Reshaping a minibinder for a Silanimonas protein

One arginine stands apart in the binding site of this target, a histidine phosphatase family protein from Silanimonas sp.: it sits on a strand, among helices and loops. Every structure and outcome here is computed, and none is measured.

Target: MSIRRVPPLVAIRHTPVQGGQGVCYGRSDLPVHARDVSDAARRLRLALPDWPIASSPLSRARQLAEATARAFRIEVQPSRGVPPTPWPTAKARTDVRGIRFDERLAELHFGQWEAQPWHAIDRGALDAWAADPAGYRMPHGERYLDLEARVAAALAEHREPMLWFTHAGVIRALHHLISGIDREDALRMPVPYATPVRF

Starting binder: MSKIEKAYKNLKNYLKNYPESLSDEEKKDIKQVLKIMKDKINGKGFSPKDSDILRKIFENLSDFWLVYIILFLL

This is the structural model for those sequences.
């Protein structure tokens, strides 16, 4: 099987959540501040091409995807508001009905750790996870390798330039799967909120 | 480059390049972690004060990716 060049992909992590300080959350659906979403969407509209959108169904990613799609339809300064990047032309699907929601773009499922304070999780389990972050399976959750596999499956269906509104774990997987960064290095990379990452 | 040096460089670049995506508390925590990492890279050792700082940060993390770094240092 030859390695296939992936069509252009820009991934965007959601805005910061409310109530996440000190808490393990992946599939836990924590809210975001509406102002953060609106501010990010205005900035992203200026930085992103008007490409088809796929999004994690988790509300923190969905809200940013929907706000960004709506922002493409509003021009404040049309002569200066055109996205500055030389992205390949694609058929734009920017209204909220055109967003494809895909469970494979959801964050890592931390299982029984979900919604727990980090300090309340068994230290031995945390140490085991830190020693094998790709292969450790949280009780009733996923391994990171399971997340990586579902992201790879979504990439196998990726046929045109797209925007993905998603989460840090998925973007780390994309660094490994597309950019070829060593998996252990990619797992430890920071991922900025609401910032385009090009692949 | 060692794992700690790679992590240090990544974290330093994150603070430098994306400060507006970080809360004031996150910036403070990252700066403290960077100082501890730098001292360790330079062979200055690891103090009980450093351990206390890392534990406090760990208890208040806003983003889980620092968990790996903190557990590695502890």
């Amino acid at each position: 099987m030859s390695i296939r060049r992936v069509p252009p992909l820009v991934a965007i992590r959601h805005t910061p959540v409310q109530g996440g300080q000190g808490v393990c959350y992946g599939r836990s659906d924590l809210p975001v501040h509406a102002r953060d979403v609106s501010d990010a969407a205005r900035r992203l509209r200026l930085a992103l091409p008007d490409w088809p959108i796929a999004s994690s169904p988790l509300s923190r990613a969905r809200q940013l995807a929907e706000a960004t799609a709506r922002a493409f339809r509003i021009e404040v300064q049309p002569s200066r508001g055109v996205p500055p990047t030389p992205w390949p032309t694609a058929k734009a699907r920017t209204d909220v009905r055109g967003i494809r929601f895909d469970e494979r773009l959801a964050e890592l499922h931390f299982g029984q750790w979900e919604a727990q304070p980090w300090h309340a999780i068994d230290r031995g389990a945390l140490d085991a996870w830190a020693a094998d972050p790709a292969g450790y399976r949280m009780p009733h959750g996923e391994r990171y390798l399971d997340l990586e596999a579902r992201v790879a499956a979504a990439l196998a269906e990726h046929r045109e330039p797209m925007l993905w509104f998603t989460h840090a774990g998925v973007i780390r997987a994309l660094h490994h799967l597309i950019s070829g960064i060593d998996r252990e290095d990619a797992l430890r990379m920071p991922v900025p909120y609401a910032t385009p990452v090009r692949f | 480059m060692s794992k700690i040096e790679k992590a240090y460089k990544n974290l330093k670049n994150y603070l430098k390049n994306y400060p507006e995506s970080l809360s004031d508390e996150e910036k403070k925590d990252i700066k403290q972690v960077l100082k501890i990492m730098k001292d360790k890279i330079n062979g200055k050792g690891f103090s009980p004060k450093d351990s206390d700082i890392l534990r406090k940060i760990f208890e208040n993390l806003s983003d889980f990716w620092l968990v790996y770094i903190i557990l590695f240092l502890l």

Each round makes substitutions in the working design, the best binder so far. Substituted residues are always the binder's.

Problem: Loop residue L61 makes a backbone hydrogen bond with target G22, D63 salt-bridges target R13, and F64 in helix 4 meets target F110 and W129. Do L61K, D63F and F64L impair binding?

Solution: Yes, predicted binding is severely impaired. No reliable pose emerges, but losing both a salt bridge and an aromatic contact is a plausible cause.

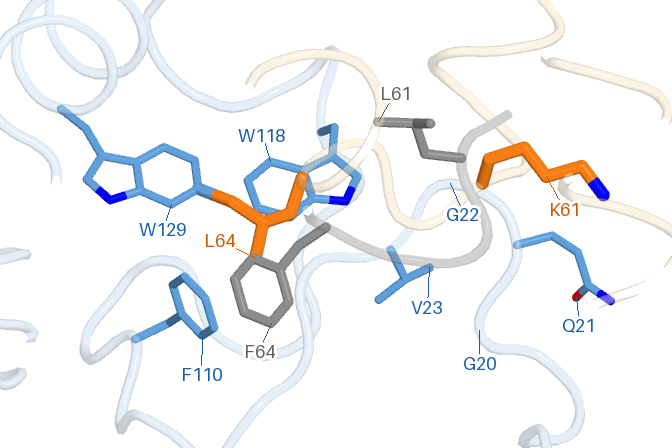
F64L and L61K near target G22, F110 and W129, with old side chains gray, new ones orange and target residues blue. Here and below, any dashes link polar atoms that lie close in one sampled model; some don't hold up in repeat predictions, and the text doesn't count them.

Problem: E26 in helix 2 grazes target Y193, and E59 in helix 3 rests against target H119. Briefly: E26T plus E59K, and binding?

Solution: No clear predicted effect. T26 has no lasting contact, while K59 still meets H119, suggesting that this contact tolerates either charge.

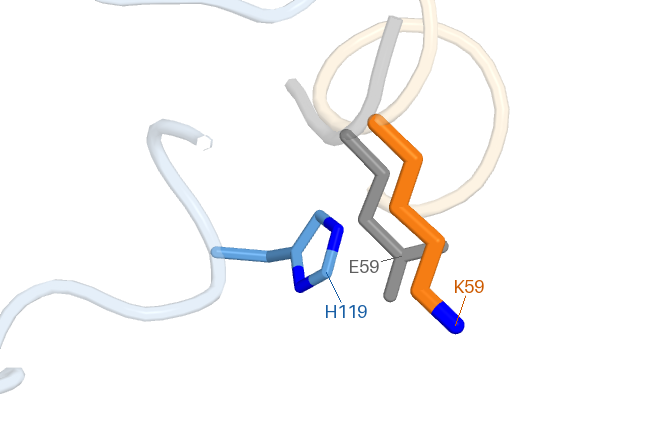
E59K beside target H119.

Problem: V67 in helix 4 touches target W118 and W129. What happens to affinity with V67M?

Solution: Predicted affinity holds steady. Methionine meets the same tryptophans, so its length apparently adds little.

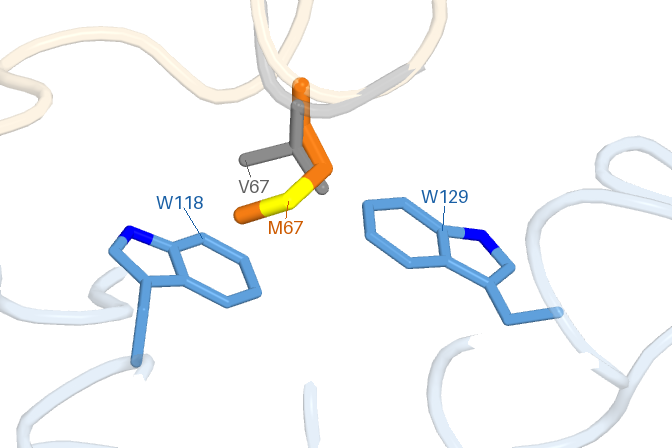
V67M with target W118 and W129.

Problem: In the binder's loops, Y18 lies against target P192 and T195, D63 pairs with target R13, and L74 brushes target R123. Is the Y18F, D63S, L74I variant stronger or weaker than the working design?

Solution: Weaker, by prediction, with no dependable pose. Removing the aspartate's charge is again a suspect, though not isolated.

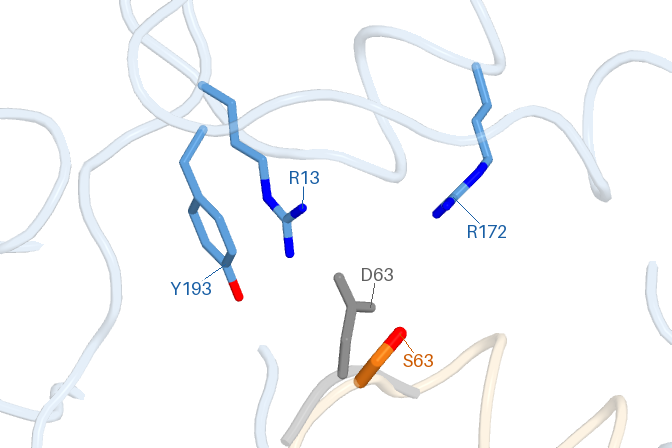
D63S with target R13, R172 and Y193.

Problem: A7 in helix 1 lacks a steady partner, and F64 meets target F110 and W129. If the working design acquires A7S and F64W, which way does binding move?

Solution: Sharply upward, the prediction says, and both are kept. S7 only skims target R188, whereas W64 hydrogen-bonds to target E107 and nestles among F110, W118, W129, Y144 and G169. The larger ring probably fills this pocket better, although the substitutions are not tested separately.

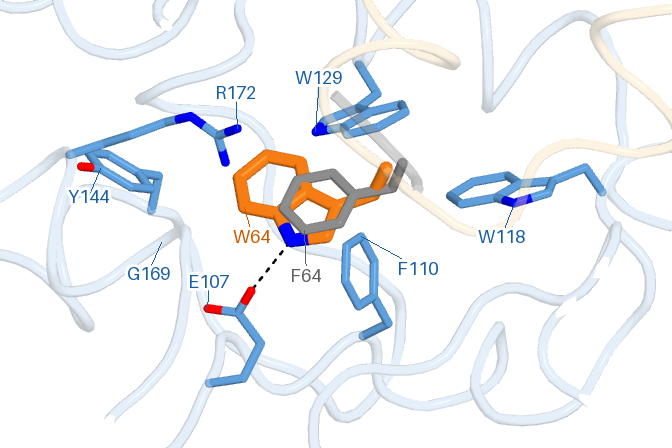
F64W among target E107, F110, W118, W129 and Y144.

Problem: F58 in helix 3 touches target W118, L71 in helix 4 covers target L126, W129 and A130, and L74 brushes target R123. Do F58L, L71A and L74F impair binding?

Solution: Yes, modelled binding suffers greatly. F74 settles against R123, but L58 and A71 make only glancing contacts, probably leaving the hydrophobic surface poorly covered.

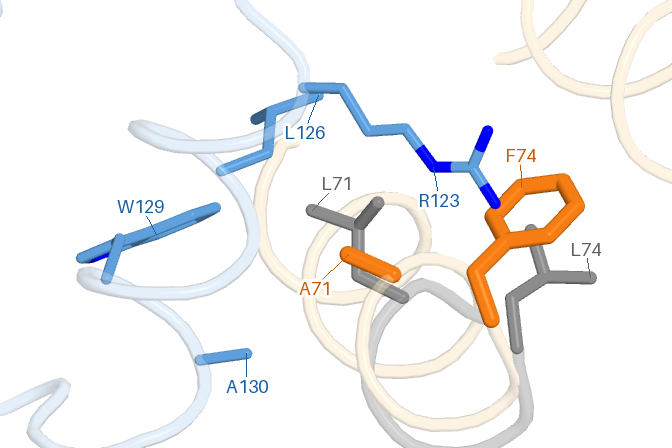
L71A and L74F with target R123, L126, W129 and A130.

Problem: In helix 1, S7 skims target R188 and N10 meets target P190, while V67 in helix 4 touches target W118. Briefly: S7L, N10T and V67M, and binding?

Solution: A large predicted loss. L7 presses on R188 and T10 retains P190, but binder S21 loses its hydrogen bond to target Y193. Since V67M alone is neutral earlier, the helix 1 substitutions seem likelier causes.

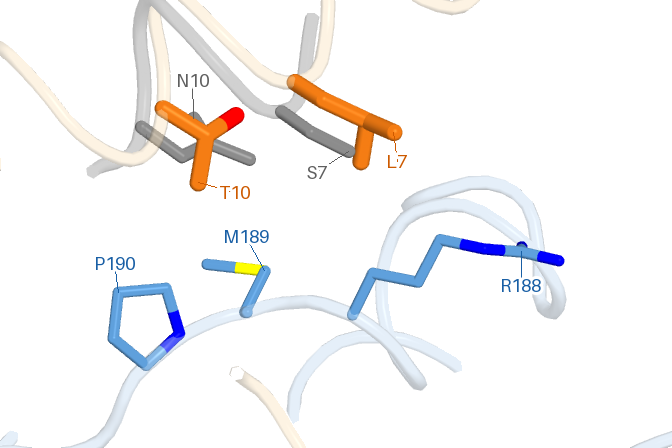
N10T and S7L with target R188, M189 and P190.

Problem: L61 bonds to target G22, backbone to backbone. What happens to affinity with L61E?

Solution: Computed affinity hardly moves. E61 keeps that bond and adds a backbone hydrogen bond with target W118. Such contacts probably depend little on the side chain.

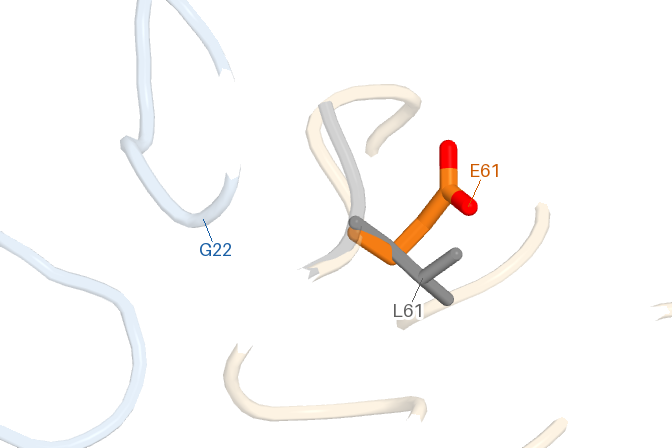
L61E beside target G22.

Problem: W65 in helix 4 lies against target R172, R188 and P190. Is the W65Q variant stronger or weaker?

Solution: Stronger, as modelled, and it becomes the working design. Q65 hydrogen-bonds to target R172 and the V191 backbone, while binder Y68 and I69 gain packing. A slimmer, polar side chain seems to suit this arginine-lined spot.

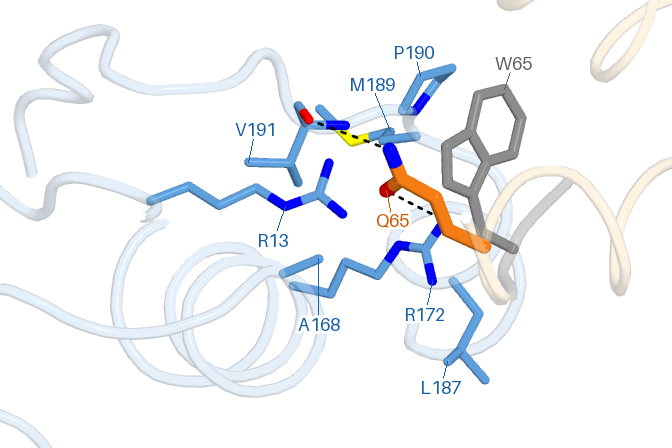
W65Q with target R172, P190 and V191.

Problem: E59 touches target H119, L61 bonds to target G22, and F72 in helix 4 grazes target A130 and R188. With E59R, L61A and F72E, where would binding go?

Solution: Upward, by prediction, and all three carry forward. R59 and A61 keep those partners, E72 salt-bridges R188, and binder D63 adds a bridge to target R172, though Q65 loses its hydrogen bond there. Better charge pairing may explain the gain.

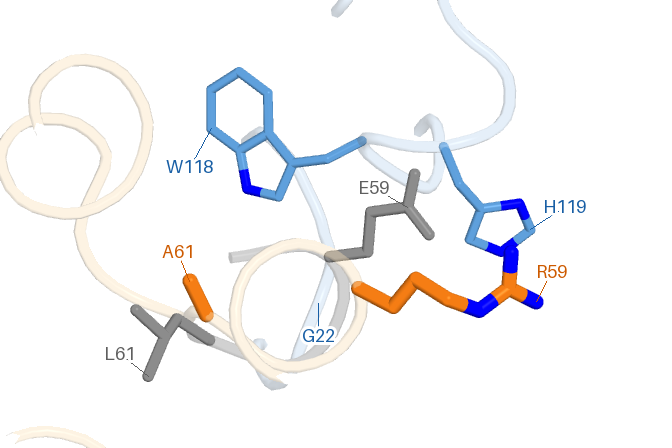
L61A and E59R with target G22, W118 and H119.

Problem: Loop residue S21 touches target P192 and hydrogen-bonds to the target's Y193 backbone. Does S21N impair binding?

Solution: No, predicted binding is left intact, and serine stays. Asparagine preserves both contacts, so either small polar residue appears adequate.

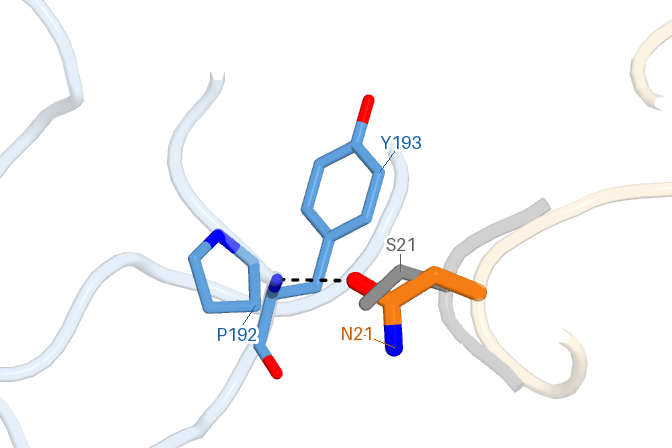
S21N with target P192 and Y193.

Problem: Y18 meets target P192 and T195, N60 in helix 3 bonds to target G22, and L71 covers target R123, L126, W129 and A130. Briefly: Y18M, N60Y and L71R, and binding?

Solution: A steep computed decline. M18 and Y60 retain their partners. R71 salt-bridges target D127 but leaves W129 and A130 and sits near positively charged R123, so lost packing and repulsion may outweigh the bridge.

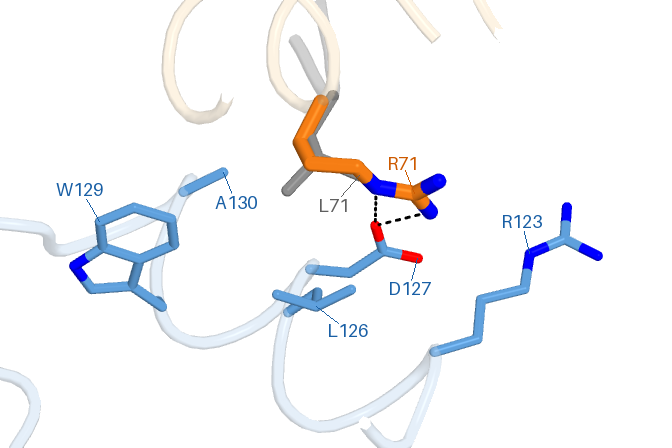
L71R with target R123, L126 and D127.

Problem: D63 pairs with target R13 and R172, and Y68 in helix 4 spans target W129, P133, L187 and R188. What happens to affinity with D63Y and Y68N?

Solution: Predicted affinity falls sharply. Y63 finds no stable partner, N68 reaches only target W129 and A130, and binder W64 loses its hydrogen bond to target E107. Lost charge and lost bulk could both contribute.

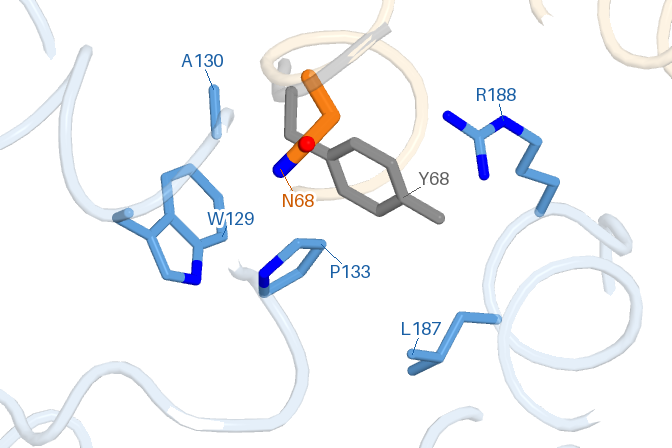
Y68N with target W129, P133, L187 and R188.

Problem: S7 hydrogen-bonds to target R188, S21 to target Y193, and F58 touches target W118, H119 and L126. Is the S7A, S21N, F58I variant stronger or weaker?

Solution: Stronger in the prediction, and all three are adopted. A7 rests on R188, N21 bonds to and leans on Y193, and I58 keeps only W118. Binder Y68 gains a hydrogen bond to target R188, but the contacts do not clearly explain the improvement.

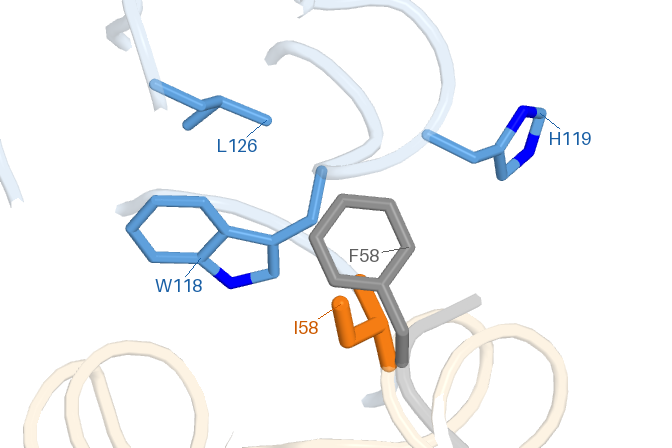
F58I with target W118, H119 and L126.

Problem: Loop residue S62 makes a backbone hydrogen bond with target Y25, and W64 occupies the pocket beside target E107. Given S62L and W64Y, which way would binding move?

Solution: Probably nowhere: the prediction stays flat, and neither is kept. L62 adds packing on target G20 and Q21, possibly offsetting Y64's smaller reach and missing hydrogen bond to E107.

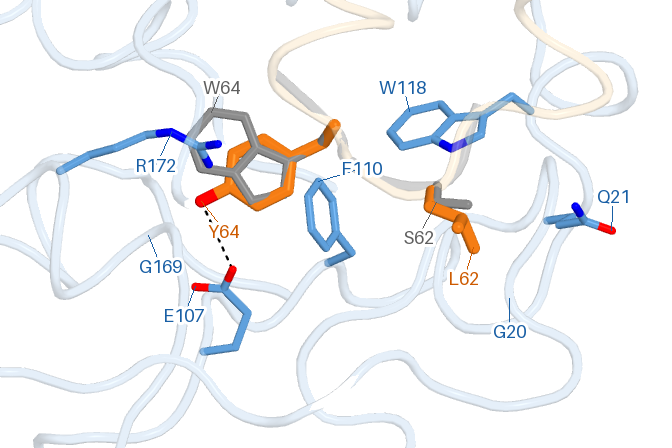
W64Y and S62L with target G20, Q21, E107 and F110.

The best design comes from round 14 and is predicted to bind far better than the start: MSKIEKAYKNLKNYLKNYPENLSDEEKKDIKQVLKIMKDKINGKGFSPKDSDILRKIIRNASDWQLVYIILELL

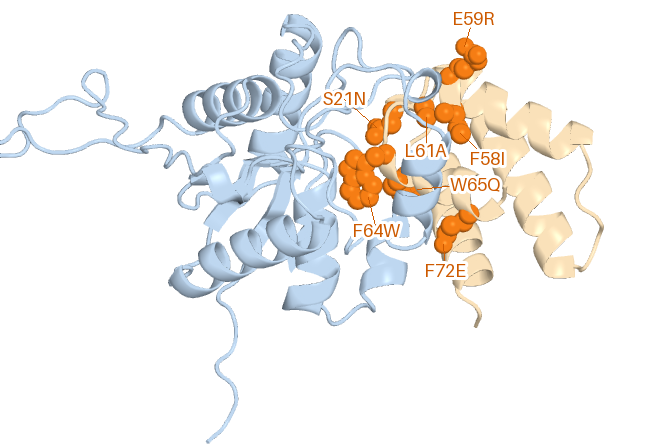
The final complex, with the target pale blue, the binder pale orange and side chains differing from the start as orange spheres.

The predictions favor an interface built around binder helix 4 and the preceding loop: aspartate at 63 facing target R13 and R172, a large aromatic with a polar group at 64, glutamine at 65, tyrosine at 68, leucine at 71 and probably an acid at 72 facing target R188. Binder positions 21, 59, 61 and 67 tolerate some variety. The predictions disfavor removing the charge at 63, shrinking 68, placing alanine or arginine at 71, and perhaps adding bulk at 7, though each warning rests on substitutions made in combination.